Mutations in an antibody Fv designed against DddL

Target, the putative dimethylsulfoniopropionate lyase DddL of Cereibacter sphaeroides: MHSLSERVEQLRLNDCPDWLYLLHEFDALYRQGSDGGSRPIRTHRKRVRDSLALIVEANPAVNDRPPEVKPVTAHLGRALDLGERGAVQGMSRALARVAGRLTWEYGYEKVPKALARKYAYCEILGPRGPICAERLILGFVLFAPSTTYPQHSHKDIEESYISVAGAWSENDAAVHAPGSLILNRPGLEHRITTGDLSPCLLAYAWTGSEERLNQPGMKLSSPRKARIEKGI

Starting Fv: VH: EVQLVQSGAEVKKPGESLKISCKASGYSFTSYWINWVRQMPGKGLEWMGQIFPGDSDTNYAGKFKDQVTISADKSISTAYLQWSSLKASDTAMYYCAKLWDLWSHFDSWGQGTLVTVSS VL: DIQMTQSPSSLSASVGDRVTITCRASQDIVHHLNWYQQKPGKAPKLLIYDADNLETGVPSRFSGSGSGTDFTFTISSLQPEDIATYYCQQYDNLPWTFGQGTKVEIK

Modelled complex:
Amino acid sequence: MHSLSERVEQLRLNDCPDWLYLLHEFDALYRQGSDGGSRPIRTHRKRVRDSLALIVEANPAVNDRPPEVKPVTAHLGRALDLGERGAVQGMSRALARVAGRLTWEYGYEKVPKALARKYAYCEILGPRGPICAERLILGFVLFAPSTTYPQHSHKDIEESYISVAGAWSENDAAVHAPGSLILNRPGLEHRITTGDLSPCLLAYAWTGSEERLNQPGMKLSSPRKARIEKGI
Amino acid sequence: EVQLVQSGAEVKKPGESLKISCKASGYSFTSYWINWVRQMPGKGLEWMGQIFPGDSDTNYAGKFKDQVTISADKSISTAYLQWSSLKASDTAMYYCAKLWDLWSHFDSWGQGTLVTVSS
Amino acid sequence: DIQMTQSPSSLSASVGDRVTITCRASQDIVHHLNWYQQKPGKAPKLLIYDADNLETGVPSRFSGSGSGTDFTFTISSLQPEDIATYYCQQYDNLPWTFGQGTKVEIK
Repeated sequence: MHSLSERVEQLRLNDCPDWLYLLHEFDALYRQGSDGGSRPIRTHRKRVRDSLALIVEANPAVNDRPPEVKPVTAHLGRALDLGERGAVQGMSRALARVAGRLTWEYGYEKVPKALARKYAYCEILGPRGPICAERLILGFVLFAPSTTYPQHSHKDIEESYISVAGAWSENDAAVHAPGSLILNRPGLEHRITTGDLSPCLLAYAWTGSEERLNQPGMKLSSPRKARIEKGI
Repeated sequence: EVQLVQSGAEVKKPGESLKISCKASGYSFTSYWINWVRQMPGKGLEWMGQIFPGDSDTNYAGKFKDQVTISADKSISTAYLQWSSLKASDTAMYYCAKLWDLWSHFDSWGQGTLVTVSS
Repeated sequence: DIQMTQSPSSLSASVGDRVTITCRASQDIVHHLNWYQQKPGKAPKLLIYDADNLETGVPSRFSGSGSGTDFTFTISSLQPEDIATYYCQQYDNLPWTFGQGTKVEIK
């Protein structure tokens, strides 16, 4: 028989106002631009918002992860300061309230040492938590200034990036403004290049089938790397 | 514009082999899943399986796994559905369909291939 | 496999009537549900995707709603050209599965 003092109650999203606030800002970020963009972008924005609304309504479990920093996280404070002065300041304020609790990581792939100093991801909502979900992954990517990152395409996952702070370009094309959404479409290799003066903070969302978002070994891979792995 | 053009109707006997085709145009063939859907006479739609032509990865519904083979020839933008030994119960209309994106809905359909298997 | 159950299997209604078809999933599929129309001798045609999004070029009398396990497809004012069989289809998990279909006829 356990005493009441030993009982541990599962933490839920409604008990976590700072996480709720951050998810509210994700919803606001994906609501922006409903008047424009291509049909794929509008459809993706709605999918993210609809999935997020259902997840929030369900009051999911929140499982704390041990905080983790990476070399790039030294730039987080400046990125948040830049974002607060920009078009998406609500997101920057919300992220700042949880900044000390974030688990920064390199995702699923082995990372060259030179690149490891220049970027990291943190998942906010998804199968690994802290906010548990099976059909949506939300998070942030932080880049150091002067970073070139080869983005891998997916065949089963719809992925988007929205700029929160800093200047970046895709495949050496035009610089993206904060709040602009870039949808990672199949068949194109994406390369992210950040400006020389400031760090860059992106919000990201993944949508896909539950199987694909929850499978062990799901990963970002280049067409060359994916061919090698499937040949085994 | 996206087009999926299927091979013509087939009349076969039980035990014979068959390979039907779906030729795609108007999009990047190697970048999207192409799917096969069966409709038995007077019955509903059944998803059979899919192929990603870029790397030949396949997924099958359990009842069709090991019953058919899905393949693609990316040099001519063509997907195939193949039986090694037809049964009378394989009599059906067969559609190919393209997903609009990576996983969600079929926005383009072939015209269908009627396969009749009778003694 | 996710089972999709449509109701009713068939219906007859008059021109101008409101027609409602339901689709129930055997597990939570959030909003990962599409509706197709199939006329005799034709390939299926997408009408509604992601539960409630109207496909381009589809008349506004068609609509969809629902999430989780229970979904509804509505024709607000039935027209003669709407005679067809209607299918729901889930894309939450492989294998993709369809409902058994609902045949709509005019009285």

All structures and binding outcomes described here were predicted by computation, and none was measured. Residues are numbered sequentially along each chain. Binder residues are marked VH or VL, and unmarked residues belong to the target.

The site spanned helices, loops and strands. VH covered Lys155 to Glu158, Arg185, Pro186 and Thr207 to Ser209, and its CDR-H3 loop reached the helical residues Arg39, Pro40, Thr43 and Arg47. VL followed the helical surface from Arg39 to Leu54 and also met Arg135 and Glu210. Each trial was made on the baseline, meaning the best design up to that point.

1. The variant combining VH glutamine 50 to lysine with VL glutamine 27 to tyrosine was predicted to have reduced affinity. VH Gln50 had made no stable target contact, and VL Gln27 had only grazed Glu210. The variant could not be placed on the target with confidence, so contacts did not explain the loss, and neither mutation could be singled out. The starting design remained the baseline.

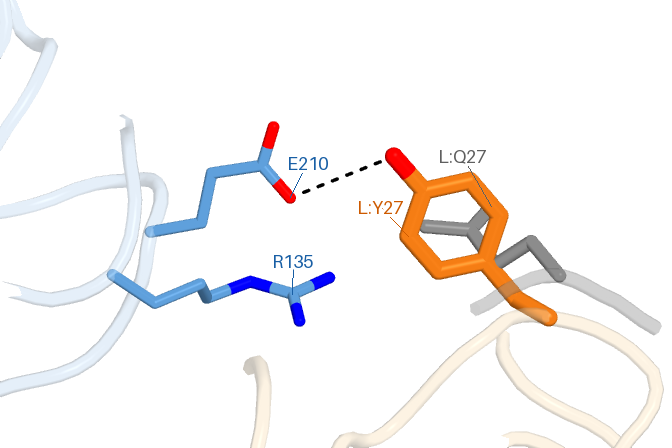
VL glutamine 27 to tyrosine, with the old side chain in gray, the new one in orange, and target Arg135 and Glu210 in blue. Only one of the repeated predictions is pictured each time, with dashes for its possible hydrogen bonds; only those that persist from model to model count as bonds in the text.

2. When VH tyrosine 32 to serine was introduced, predicted binding held steady. The CDR-H1 tyrosine had hydrogen-bonded to Arg185 and rested against Pro186, whereas the much smaller serine kept no lasting contact. The ring's interactions therefore appeared dispensable, although removing them brought no advantage. The mutation was not retained.

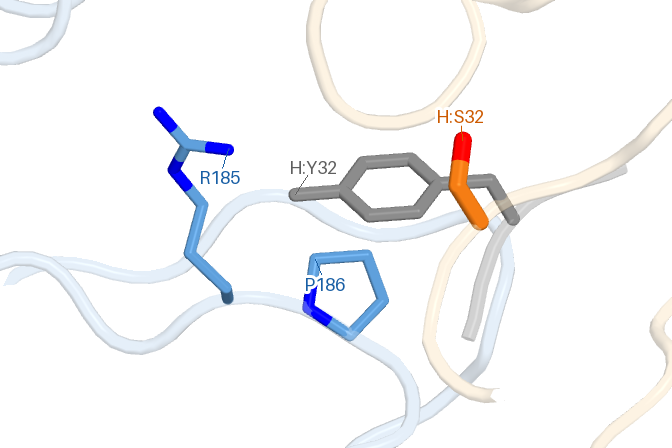
VH tyrosine 32 to serine, with target Arg185 and Pro186.

3. VH glutamine 50 to arginine, together with VH phenylalanine 52 to tyrosine, was computed to be favorable for binding. Both lay in CDR-H2. VH Arg50 formed a salt bridge with Asp156 where glutamine had lacked a partner, and VH Tyr52 lay against Lys155 as phenylalanine had. VH Trp103 lost its contact with Ser209. The new charge pair was the likelier source of the gain, but the mutations were not tested separately. Both entered the baseline.

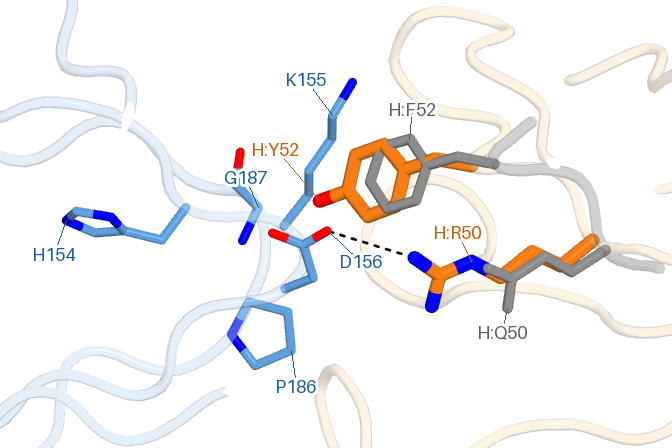
VH glutamine 50 to arginine and phenylalanine 52 to tyrosine, with target His154, Lys155, Asp156, Pro186 and Gly187.

4. Against the new baseline, VH tryptophan 33 to glutamine with VH tryptophan 100 to tyrosine was predicted to leave the Fv a poorer binder. VH Trp33 had packed against Lys155 and hydrogen-bonded to its backbone, while glutamine offered only a hydrogen bond to Asp156. VH Trp100 had covered Arg39, Pro40 and Thr43, of which tyrosine reached only Arg39. Reduced aromatic packing at either position could have caused the decline. Both tryptophans were kept.

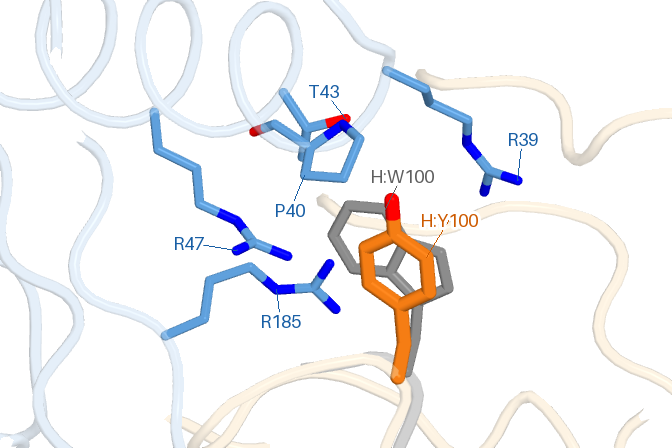
VH tryptophan 100 to tyrosine, with target Arg39, Pro40, Thr43, Arg47 and Arg185.

5. For the VL valine 30 to phenylalanine variant, the modelled strength of binding grew. Valine, in CDR-L1, had touched Leu54 and Arg135. Phenylalanine preserved those contacts and extended to Ser51 and Ile55. The larger ring probably covered the hydrophobic patch formed by Leu54 and Ile55 more completely. The gain could be assigned to this single mutation, which was carried forward.

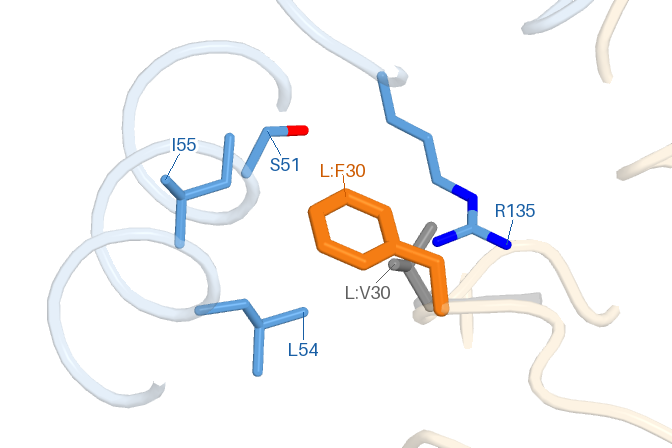
VL valine 30 to phenylalanine, with target Ser51, Leu54, Ile55 and Arg135.

6. Versus the baseline, an Fv carrying VH tryptophan 103 to serine and VL histidine 31 to threonine was expected to bind about equally well. Serine gave up the tryptophan's packing along Thr207 to Ser209. Threonine lost the histidine's hydrogen bond to Ser51 and scarcely reached Leu54. Neither original side chain seemed essential, although contacts gained elsewhere, including a salt bridge from VH Asp55 to Arg227, may have compensated. The baseline was unchanged.

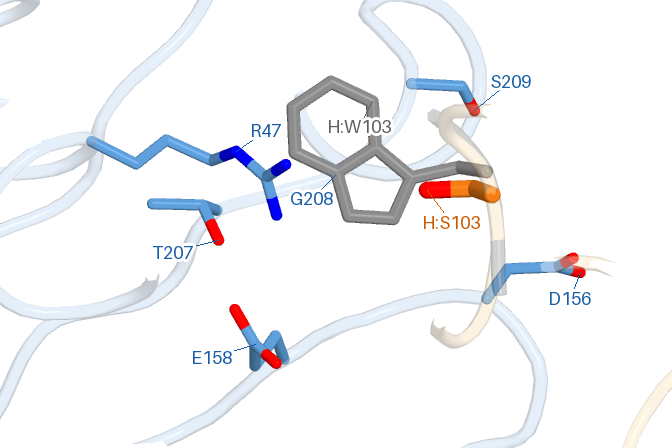
VH tryptophan 103 to serine, with target Asp156, Thr207, Gly208 and Ser209.

7. VH tryptophan 100 to glutamine, paired with VL aspartate 28 to arginine, was predicted to be an affinity-reducing change. Both positions kept their main-chain hydrogen bonds, to Arg185 and Arg135 respectively, but glutamine lost the packing against Arg39, Pro40 and Thr43. As in trial 4, this suggested that the helical surface suited a broad indole ring. However, VL Arg28 also brought a positive charge toward Arg135 and may have contributed. Neither mutation was kept.

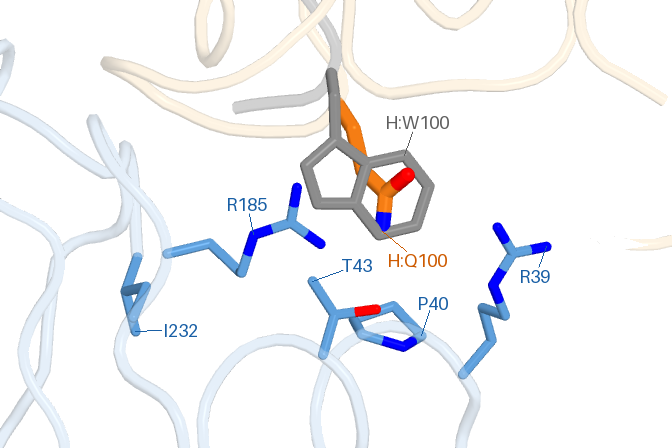
VH tryptophan 100 to glutamine, with target Arg39, Pro40, Thr43 and Arg185.

8. When VL histidine 31 to lysine was introduced, computed binding stayed about the same. Lysine remained against Leu54 and exchanged the hydrogen bond to Ser51 for packing and a salt bridge with target Asp50. It also approached the like-charged Lys46, so repulsion and the lost hydrogen bond may have offset the new attraction. Histidine stayed in the baseline.

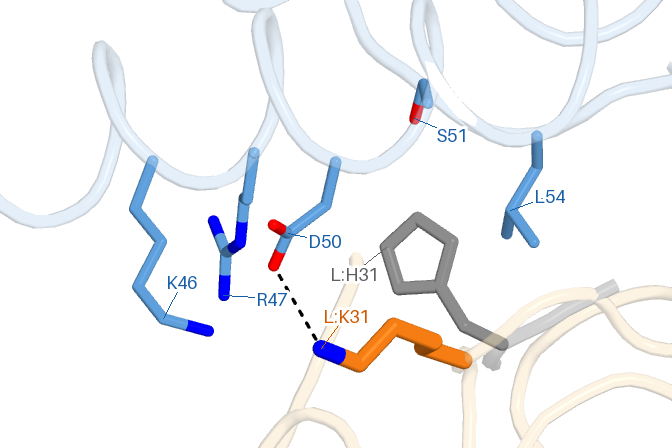
VL histidine 31 to lysine, with target Lys46, Asp50, Ser51 and Leu54.

9. VL histidine 31 to tyrosine and VL histidine 32 to tyrosine were jointly favorable for predicted binding. VL Tyr31 left Leu54 but kept a hydrogen bond to Ser51, added one to the backbone of Arg47, and packed along target Arg47, Asp50 and Ser51. VL Tyr32 leaned on Arg135 as histidine had. The contacts pointed to VL Tyr31, whose ring and hydroxyl could both engage the helix, although its effect was not isolated. Both mutations were carried forward.

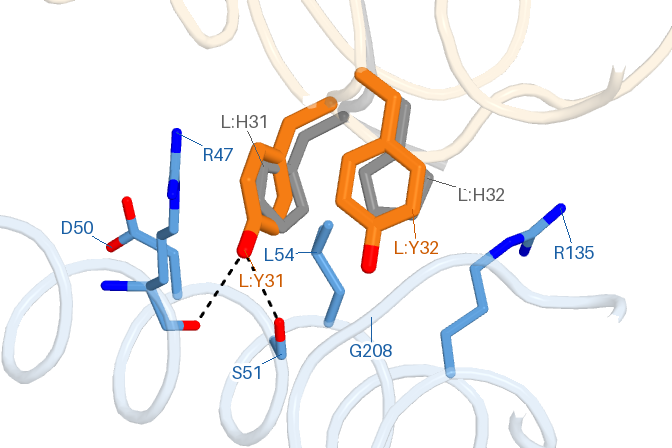
VL histidines 31 and 32 to tyrosine, with target Arg47, Asp50, Ser51, Leu54 and Arg135.

10. VL phenylalanine 30 to aspartate with VL tyrosine 31 to tryptophan was predicted to make the Fv a far poorer binder than the baseline. The replaced rings had lined the helix from Arg47 to Ile55, and no reliable arrangement of the mutant complex emerged. A carboxylate would plausibly be ill suited to Leu54 and Ile55, and tryptophan might not fit where tyrosine had, but neither explanation could be checked against new contacts. Both mutations were discarded.

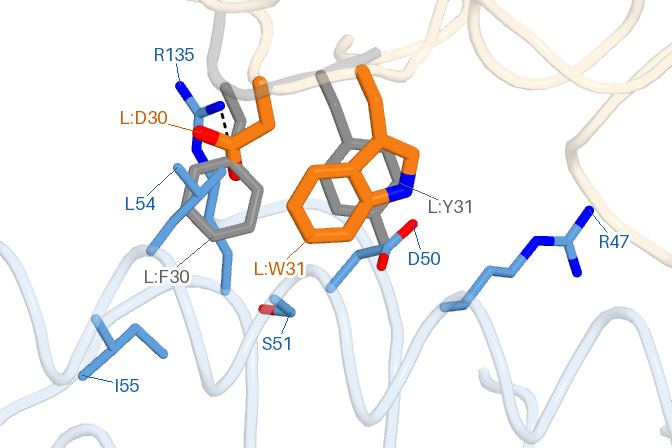
VL phenylalanine 30 to aspartate and tyrosine 31 to tryptophan, with target Arg47, Asp50, Ser51, Leu54, Ile55 and Arg135.

11. For the VH leucine 102 to glycine variant, the modelled strength of binding persisted. This CDR-H3 leucine had sat against Lys155, Asp156, Ile157 and Pro186, a surface that glycine only brushed. Either that packing contributed little, or new hydrogen bonds from VH Ser31 and VH Tyr52 to the target's C-terminal backbone made up for it. Leucine was retained.

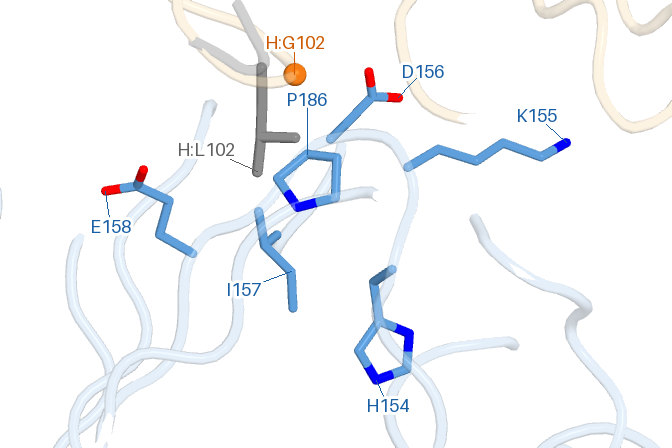
VH leucine 102 to glycine, with target Lys155, Asp156, Ile157 and Pro186.

12. The VL asparagine 53 to glutamate variant was expected to bind about as well as the baseline. In CDR-L2, both side chains lay against Lys46, and the mutation replaced a hydrogen bond with a salt bridge. Because VL Asp52 already paired with Lys46, another carboxylate may have added little. The mutation was not adopted.

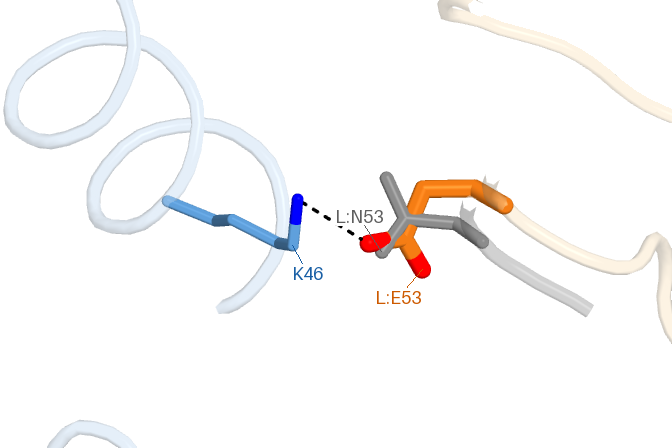
VL asparagine 53 to glutamate, with target Lys46.

13. VH leucine 102 to glutamate slightly reduced the predicted affinity. Glutamate kept the contacts with Lys155 and Pro186 and hydrogen-bonded to the backbone of Asp156, but it lost Ile157 and placed its charge near the Asp156 carboxylate. Since glycine had been tolerated here, repulsion was a more plausible cause than lost packing. The baseline stood.

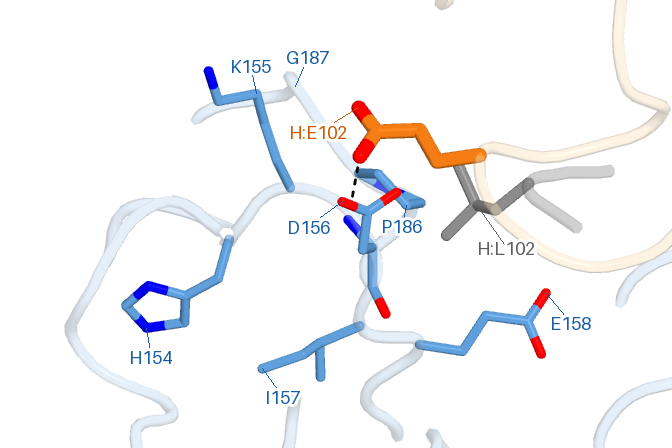
VH leucine 102 to glutamate, with target Lys155, Asp156, Ile157, Glu158 and Pro186.

14. When VL asparagine 93 to lysine was introduced, predicted binding was essentially unchanged. Both side chains at this CDR-L3 position made only marginal contact with Glu210. Lysine formed no salt bridge with it despite the complementary charge, which suggested a peripheral position. The mutation was not kept.

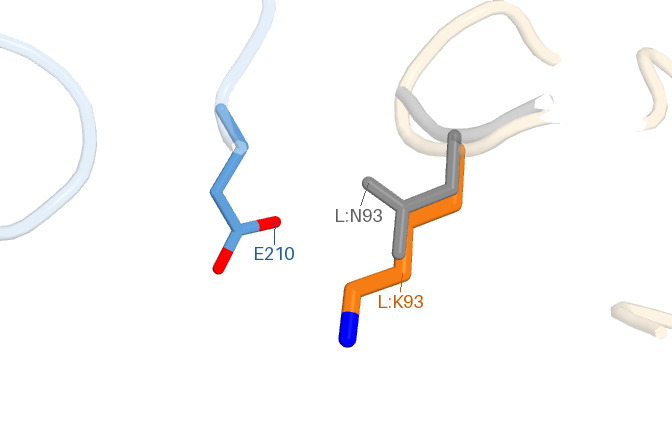
VL asparagine 93 to lysine, with target Glu210.

The best design overall was the baseline established in trial 9, which differed from the start by VH Arg50, VH Tyr52, VL Phe30, VL Tyr31 and VL Tyr32. It was predicted to bind far better than the starting Fv, and its interface was modelled with confidence.

Final Fv: VH: EVQLVQSGAEVKKPGESLKISCKASGYSFTSYWINWVRQMPGKGLEWMGRIYPGDSDTNYAGKFKDQVTISADKSISTAYLQWSSLKASDTAMYYCAKLWDLWSHFDSWGQGTLVTVSS VL: DIQMTQSPSSLSASVGDRVTITCRASQDIFYYLNWYQQKPGKAPKLLIYDADNLETGVPSRFSGSGSGTDFTFTISSLQPEDIATYYCQQYDNLPWTFGQGTKVEIK

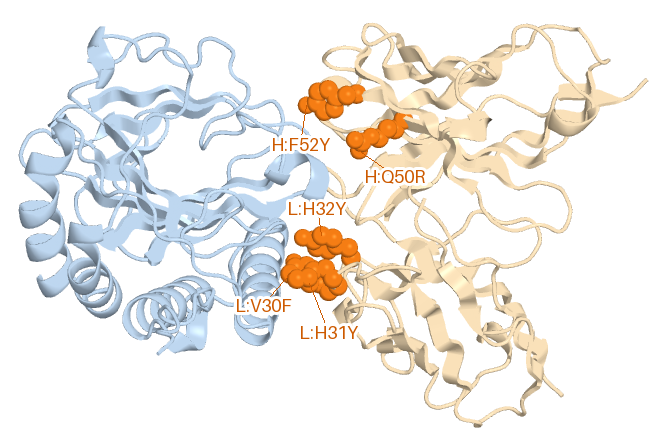
The whole final complex, with the target in pale blue, the Fv in pale orange, and side chains that differ from the start as orange spheres.

Taken together, the predictions favored aromatic side chains along the target's helical surface. The clearest case was VL Phe30 over Leu54 and Ile55. Paired mutations gave less direct support to VL Tyr31 along Arg47 to Ser51, VL Tyr32 against Arg135, and VH Trp100 over Arg39, Pro40 and Thr43. At the loop bearing Lys155 and Asp156, the favored arrangement, also inferred from pairs, placed VH Trp33 and VH Tyr52 against the lysine and VH Arg50 opposite the aspartate. Acidic binder residues formed salt bridges with Arg39, Lys46, Arg47, Arg135 and Lys155, although their importance was not tested.

The predictions disfavored variants that replaced VH Trp100 or both VL Phe30 and VL Tyr31, and mildly disfavored a negative charge at VH position 102, beside Asp156. Small side chains were tolerated at VH positions 32, 102 and 103, while added charges at VL positions 31, 53 and 93 brought no predicted gain.